How an antibody Fv meets a charged, uneven face on a NikR domain

The site combines two chemistries. Acidic residues (Glu51, Asp75, Asp101, Glu107) lie near basic ones (Lys47, Arg104), while Trp45, Phe76 and Leu109 offer apolar surface. A binder must pair with the charges, avoid repelling them, and still cover the apolar patches. The target is the nickel-binding C-terminal domain of a transcription factor, NikR, from an unclassified euryarchaeote; NikR proteins are nickel-responsive gene regulators.

Every structure and every outcome here is computed by a structure prediction model; no assay has measured any of them.

Target sequence: MVVFSISMGSKELKDFDETWKALGYASRSDAIRNAVHKFAAQNKWTKITSESEHFLISIVYESKKKHNVHEVMHDFADVIHSSMHTHFNDTCVEQLVLRGDTGRVQEMLGHLASLKEVRVCNCIV

Starting binder, an antibody Fv: VH: EVQLVESGGGLVQPGRSLKLSCLASGSMLSLPSMKWIRQAPGKGLEWVASIGRNGRTTYYADTVKGRFTISRDNARNTLYLQMTSLRSEDTALYYCAAQPLGLIPGGIAFWGPGTVVTVSS VL: EIVLTQSPTTMAASPGEKVTLNCLASSSIHSVTWYQQKSGASPKLWIYGTSNLISGVPNRFSGSGSGTSYSLAISSMEAEDVATYYCLHTSRKGGYTFGAGTKLELK

Co-folded model of the target and the binder:
Amino acid sequence: MVVFSISMGSKELKDFDETWKALGYASRSDAIRNAVHKFAAQNKWTKITSESEHFLISIVYESKKKHNVHEVMHDFADVIHSSMHTHFNDTCVEQLVLRGDTGRVQEMLGHLASLKEVRVCNCIV
Amino acid sequence: EVQLVESGGGLVQPGRSLKLSCLASGSMLSLPSMKWIRQAPGKGLEWVASIGRNGRTTYYADTVKGRFTISRDNARNTLYLQMTSLRSEDTALYYCAAQPLGLIPGGIAFWGPGTVVTVSS
Amino acid sequence: EIVLTQSPTTMAASPGEKVTLNCLASSSIHSVTWYQQKSGASPKLWIYGTSNLISGVPNRFSGSGSGTSYSLAISSMEAEDVATYYCLHTSRKGGYTFGAGTKLELK
Repeated sequence: MVVFSISMGSKELKDFDETWKALGYASRSDAIRNAVHKFAAQNKWTKITSESEHFLISIVYESKKKHNVHEVMHDFADVIHSSMHTHFNDTCVEQLVLRGDTGRVQEMLGHLASLKEVRVCNCIV
Repeated sequence: EVQLVESGGGLVQPGRSLKLSCLASGSMLSLPSMKWIRQAPGKGLEWVASIGRNGRTTYYADTVKGRFTISRDNARNTLYLQMTSLRSEDTALYYCAAQPLGLIPGGIAFWGPGTVVTVSS
Repeated sequence: EIVLTQSPTTMAASPGEKVTLNCLASSSIHSVTWYQQKSGASPKLWIYGTSNLISGVPNRFSGSGSGTSYSLAISSMEAEDVATYYCLHTSRKGGYTFGAGTKLELK
């Protein structure tokens, strides 16, 4: 077991303490360990070992952003295996099956994430 | 932080071959995309080639396609550029560069200091 | 193929002066990325996705643009901002196109 320490502002620590207590954690240390685990799990791109990866990506955005999202998709057409567009009132959903190397896919996701009011949900298959 | 160090540059006659190497200080499995980018003396940056994490997906600039081959050996943490049929226009400082995993998507964040290739008769 | 034309080729600015560097694309693109390169050094990623500053980039820098017209701005020039700035765009073939660069000098 390794012990380390961190510093935080008073307001940040108060907000964190109220949160983990409300969520039912046993201690501050328990809550921090869980948060670190979730951070590591969400960034486990290094565990992708297959030659080419298939990725399932859902993109949710306001209809007025459609042009911006589609411009990114156009510039990355080389990794788009299939796509489906669904429209709900002012909300658009793109469901993409991507096939390509992790770096090219991550590049596409980065450009999408840089668009304001565009949400990206990804699943590694 | 990953450090990249290029080697293998030198003076070579037109029509000859040269192989560049780039050693990474950490595991290249954390570098999903690696690239060669060159800069001719007094000129701007020009992308040359890219290679994906598993070494199978490659991309080349039209100016080098058919003459240059990018490859990577993840076990040795080394990126290569095999250059053949070299021309005077290939004279440049060649940078090894890499995209980090998940941190700055769409960016070339790690750069080596470069190795100089001079193609002259 | 997309061509990025940067202007001006060279620019000089006094400390405190506002600076604007331009990047014009030959046809509409989704975004540009900016690199800073100081003399004798490797390029540094500076701005991605047109307007997102890399961690550690001073807040006096900003990026903007859409379609074919993009810019990098410095609200108040400082000596440490002397460098050549390159814009970059990714292509549909998985490649990259750099502009020719703008050399920013201290007046």

Residues are numbered sequentially along each chain. Each step mutates the running best, which at first is the starting binder.

What happens with VH Pro32 to Leu, VL His30 to Trp and VL Thr90 to Tyr together?

Prediction: the mutations are badly damaging, and the running best stays. Before them, Pro32 packs on target Thr102 and Gly103, His30 hydrogen-bonds to Asp75 and His111, and Thr90 hydrogen-bonds to Arg104 and Glu107. Afterwards the model cannot place the new side chains reliably. All three are larger, so crowding is a possible cause.

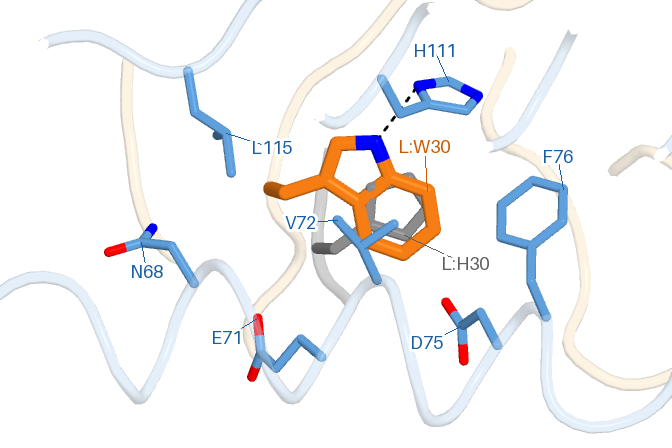
VL His30 to Trp, with the old side chain gray, the new one orange and target residues, including Glu71, Asp75 and His111, blue. The close-ups each come from a single predicted structure, whose polar contacts are dashed; a bond that most other predictions lack is treated as absent in the text.

What does VL Ser28 to Thr do?

Prediction: binding is essentially unchanged, so the running best stays. Ser28 hydrogen-bonds to target Glu71; Thr28 packs against that residue instead. VL His89 also loses a hydrogen bond to Asp75. Thr keeps the hydroxyl and adds only a methyl group, which may be why so little changes.

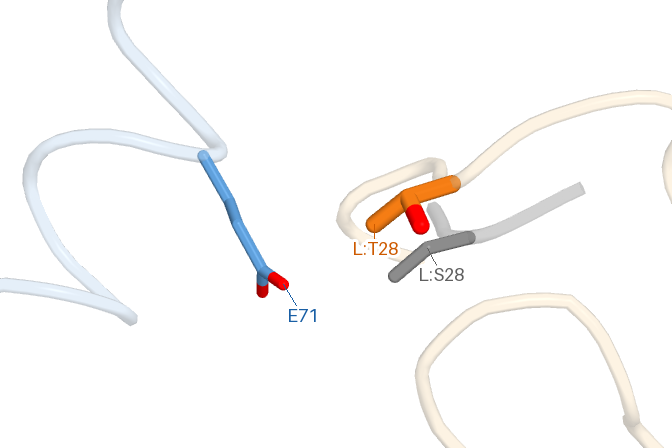
VL Ser28 to Thr beside target Glu71.

How does the model respond to VH Arg56 to Ser?

Prediction: the mutation is tolerated, with no clear gain or loss, and is not carried forward. Arg56 forms a salt bridge with target Glu51, whereas Ser56 has no lasting contact. VL Arg92 loses its salt bridge with Asp75 too, but VH Arg53 now packs on Thr49 and VH Leu103 on Leu109. These new contacts perhaps offset the lost charge pairs.

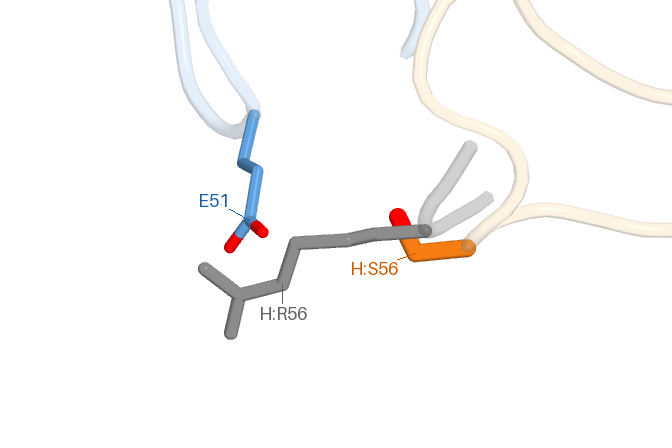
VH Arg56 to Ser near target Glu51.

What if VH Pro100 becomes Tyr, VL Thr33 becomes Gln and VL Thr90 becomes His?

Prediction: the modelled interaction gets much weaker, and the running best stays. Thr90 starts out packed on target Phe76 and hydrogen-bonded to Arg104 and Glu107. Pro100 only grazes Gln106, and Thr33 has no steady contact. The new side chains have no dependable placement, so the contacts cannot say which mutation does the harm.

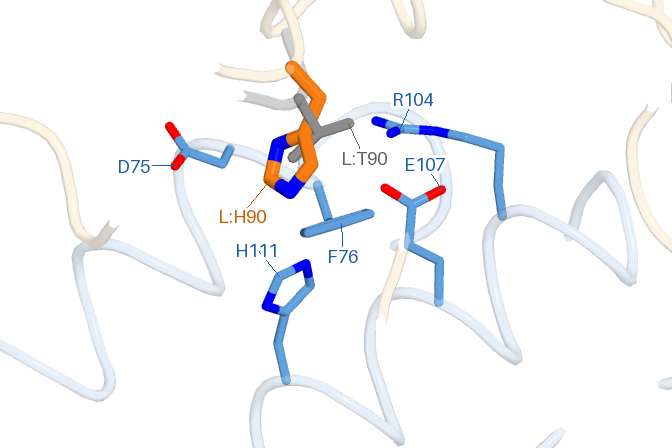
VL Thr90 to His among target Phe76, Arg104, Glu107 and nearby residues.

What follows from VH Tyr59 to Glu, VH Leu101 to Ser and VH Gly106 to Asn?

Prediction: this is expected to be a weaker binder, and the running best stays. Leu101 packs on target Trp45 and Thr46, while Tyr59 and Gly106 make only marginal contacts. The mutated residues are not confidently placed. One likely factor is that Ser is smaller and more polar than Leu, so it covers less apolar surface.

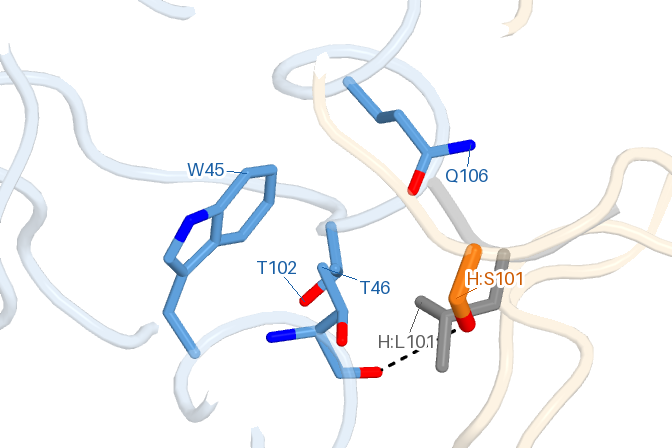
VH Leu101 to Ser, with target Trp45, Thr46, Thr102 and Gln106.

What is the effect of VH Ser33 to Arg, VH Thr57 to Asp and VL Tyr48 to Val?

Prediction: the combination weakens binding severely, and the running best stays. Ser33 lies lightly against target Gly103, Thr57 packs on Asp101, and Tyr48 has no steady contact. None of the replacements settles into a reliable position. Asp57 may contribute by bringing negative charge close to the negative Asp101.

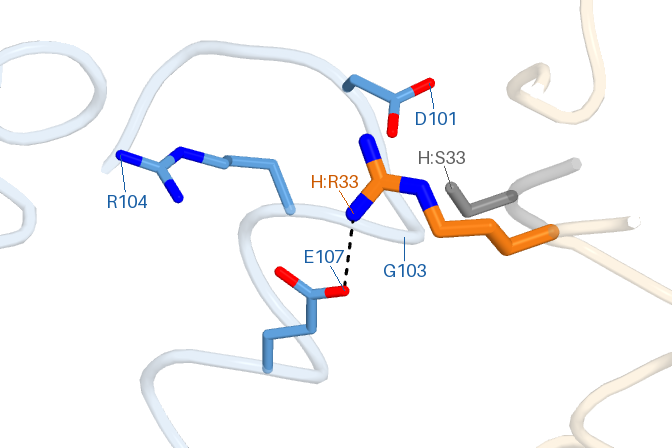
VH Ser33 to Arg, with target Asp101, Gly103, Arg104 and Glu107.

What does VL Arg92 to Lys change?

Prediction: the mutation is advantageous, and the Lys92 design becomes the running best. Arg92 packs on target His74 and Asp75 and forms a salt bridge with Asp75. Lys92 still packs on Asp75, and its backbone hydrogen-bonds to Arg104. The backbone of VH Gly106 gains a hydrogen bond to Glu107, although VL Ser28 loses its bond to Glu71. Lys keeps a positive charge beside Asp75, which probably helps preserve that contact.

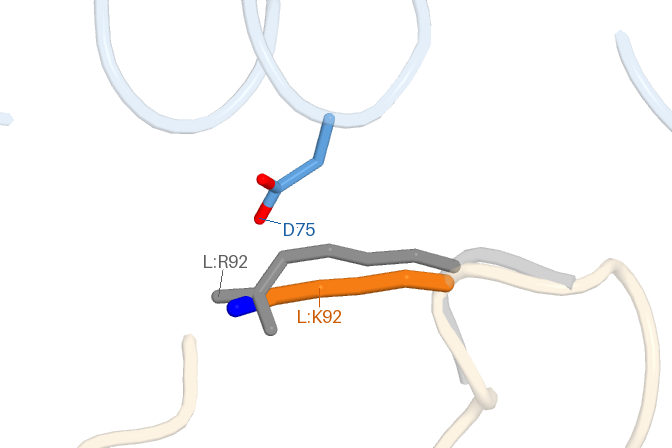
VL Arg92 to Lys beside target Asp75, with the old binder laid onto the new pose.

How do VH Tyr59 to Trp, VH Leu101 to Ile and VL Ser31 to Pro fare together?

Prediction: the modelled interaction gets stronger, and all three mutations are carried forward. Tyr59 only brushes target Arg104; Trp59 packs on Asp101 and Arg104. Ile101 reaches Trp45 as well as Thr46, and Pro31 packs on His111 and Ser114, where Ser31 had slight contact. The larger aromatic surface of Trp may help, but the gain belongs to the group.

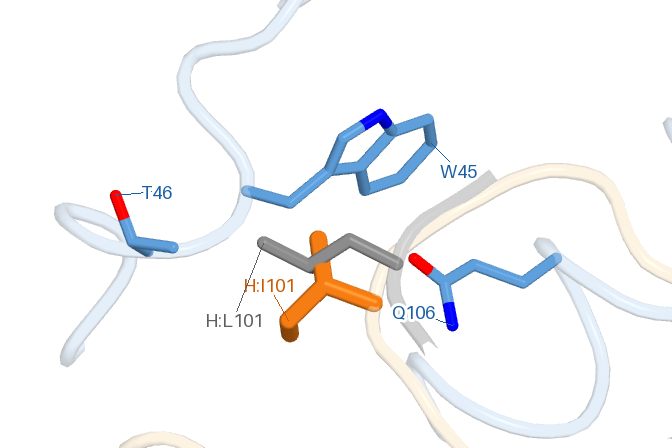
VH Leu101 to Ile, with target Trp45, Thr46 and Gln106.

Does VH Ser30 to Glu matter?

Prediction: there is no meaningful change, and the running best stays. Neither Ser30 nor Glu30 has a steady target contact, which fits the flat result. Elsewhere, VL Tyr96 loses its hydrogen bond to target Glu107 while VL Thr90 packs on that residue.

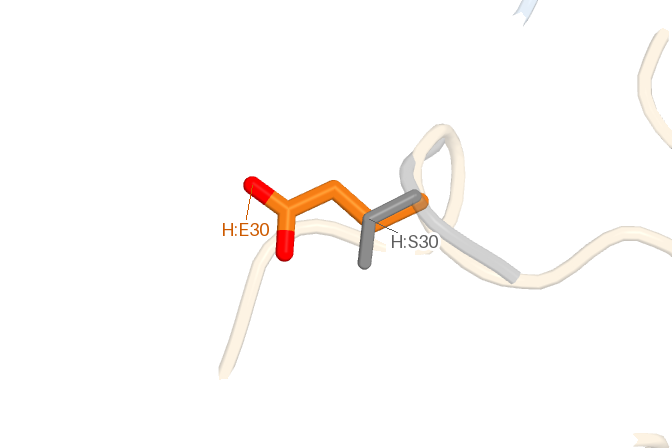
VH Ser30 to Glu, with no target residue close enough to be drawn.

What do VH Pro32 to Ser, VL Lys92 to Arg and VL Gly94 to Glu do?

Prediction: the trio is strongly damaging, and the running best keeps Pro32, Lys92 and Gly94. Pro32 loses its packing on target Gln106 when it becomes Ser. Lys92 packs on and forms a salt bridge with Asp75, but Arg92 makes only slight contact with Arg104. Glu94 finds no steady partner, and VH Gln99 gives up its hold on Gly103. The lost salt bridge is a plausible contributor, though not an isolated one.

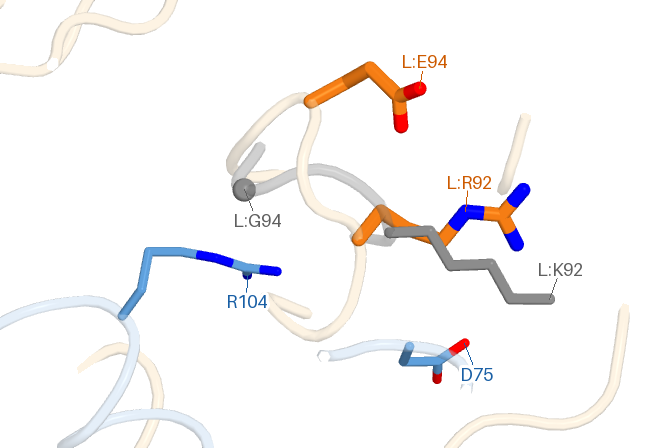
VL Lys92 to Arg and Gly94 to Glu, with target Asp75 and Arg104.

What if VH Leu103 becomes Pro, VL Ser91 becomes Ala and VL Gly95 becomes Ala?

Prediction: the set is expected to be a stronger binder and becomes the running best. Leu103 packs on target Leu109; Pro103 packs on both Trp45 and Leu109. Ala91 gains packing on Asp75 and a backbone hydrogen bond to Arg104, while position 95 has no steady contact either way. Apolar Pro suits the apolar Trp45 and Leu109, though the three effects cannot be separated.

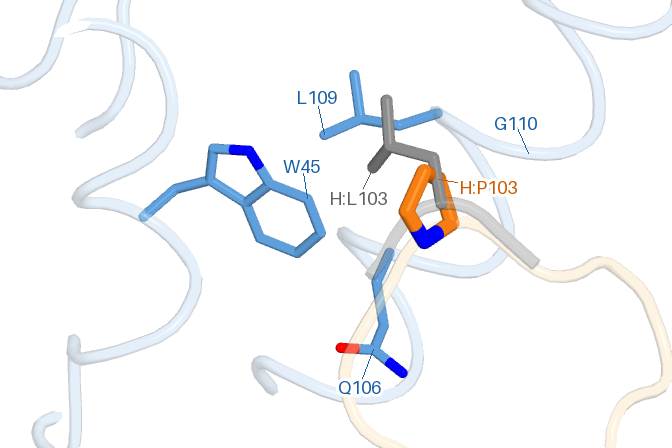
VH Leu103 to Pro, with target Trp45, Gln106, Leu109 and Gly110.

What becomes of the interface with VH Arg53 to Phe, VH Ile101 to Arg and VL Tyr96 to Arg?

Prediction: binding weakens greatly, and the running best stays. Arg53 hydrogen-bonds to the backbone of target Ile48 and packs on Thr49, Ile101 packs on Thr46, and Tyr96 hydrogen-bonds to Glu107. The replacements have no trustworthy pose. The Phe side chain cannot make Arg53's hydrogen bond, a likely part of the loss.

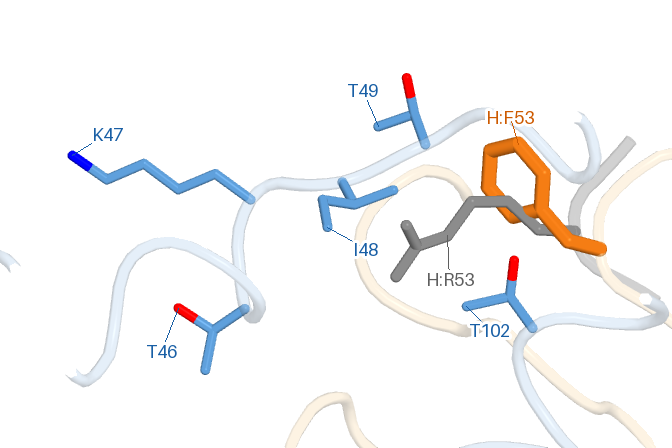
VH Arg53 to Phe, with target Thr46, Lys47, Ile48, Thr49 and Thr102.

How does the model judge VH Trp59 to Met, VL Lys92 to Ser and VL Gly94 to Thr?

Prediction: the change is damaging, and the running best stays. Trp59 packs on target Asp101 and Arg104, but Met59 barely reaches Arg104. Ser92 still packs on Asp75 and hydrogen-bonds to its backbone, and VL Thr90 gains hydrogen bonds to Glu107 and His111. Those gains do not compensate, perhaps because Ser lacks the positive charge of Lys.

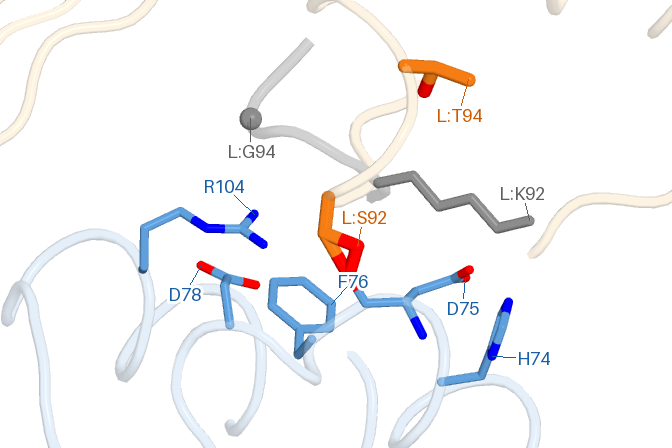
VL Lys92 to Ser and Gly94 to Thr, with target Asp75, Arg104 and nearby residues.

What does VH Gly102 to Phe do?

Prediction: this single mutation is highly damaging, and the running best stays. Gly102 makes a backbone hydrogen bond to target Gln106, which Phe102 loses, leaving only faint contact. The backbone of VH Ile101 gains a bond to Gln106, but that of VH Pro100 loses one. The bulk of Phe probably disturbs this close approach.

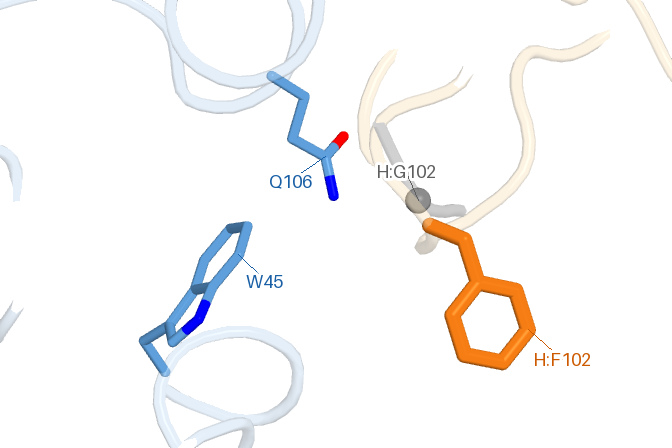
VH Gly102 to Phe, with target Trp45 and Gln106.

The overall best is therefore the running best with VH Trp59, Ile101 and Pro103, and VL Pro31, Ala91, Lys92 and Ala95. It is predicted to bind much more strongly than the starting design, with moderate confidence in its modelled interface.

Final binder: VH: EVQLVESGGGLVQPGRSLKLSCLASGSMLSLPSMKWIRQAPGKGLEWVASIGRNGRTTWYADTVKGRFTISRDNARNTLYLQMTSLRSEDTALYYCAAQPIGPIPGGIAFWGPGTVVTVSS VL: EIVLTQSPTTMAASPGEKVTLNCLASSSIHPVTWYQQKSGASPKLWIYGTSNLISGVPNRFSGSGSGTSYSLAISSMEAEDVATYYCLHTAKKGAYTFGAGTKLELK

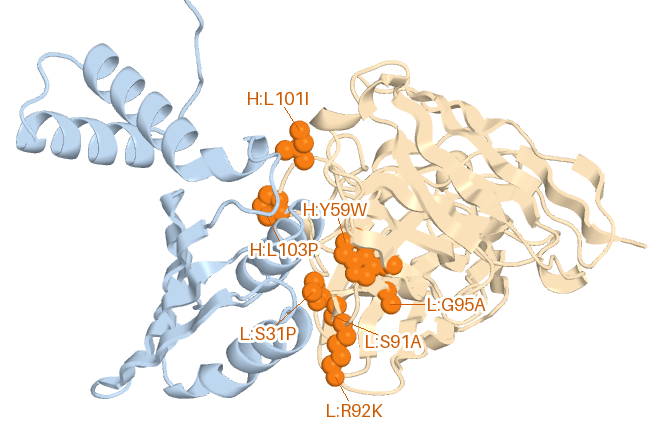
The whole final complex, with the target pale blue, the binder pale orange and side chains that differ from the start shown as orange spheres.

What does this target want from a binder? The predictions favor a small apolar residue at VH 101 and 103, facing Trp45, Thr46 and Leu109; Ser or Arg at 101 appears only in losing groups. They favor Gly at VH 102, where Phe alone is costly. A broad aromatic at VH 59 looks useful beside Asp101 and Arg104, while Glu and Met there come with losses. Arg at VH 53 and Pro at VH 32 are best kept, though their replacements were never tested alone.

On VL, Lys92 is the clearest preference: it beats Arg in a single mutation, and both Arg and Ser arrive in weaker groups later. Thr90 and Tyr96 also merit keeping, with the same caution about grouped mutations. Pro31 and Ala91 belong to favorable sets but lack individual proof. VL 28, VH 30 and VH 56 tolerate the single changes tried. The main things to avoid are bulk at VH 102 and, more tentatively, added negative charge near Asp101 or polar replacements on the Trp45 patch.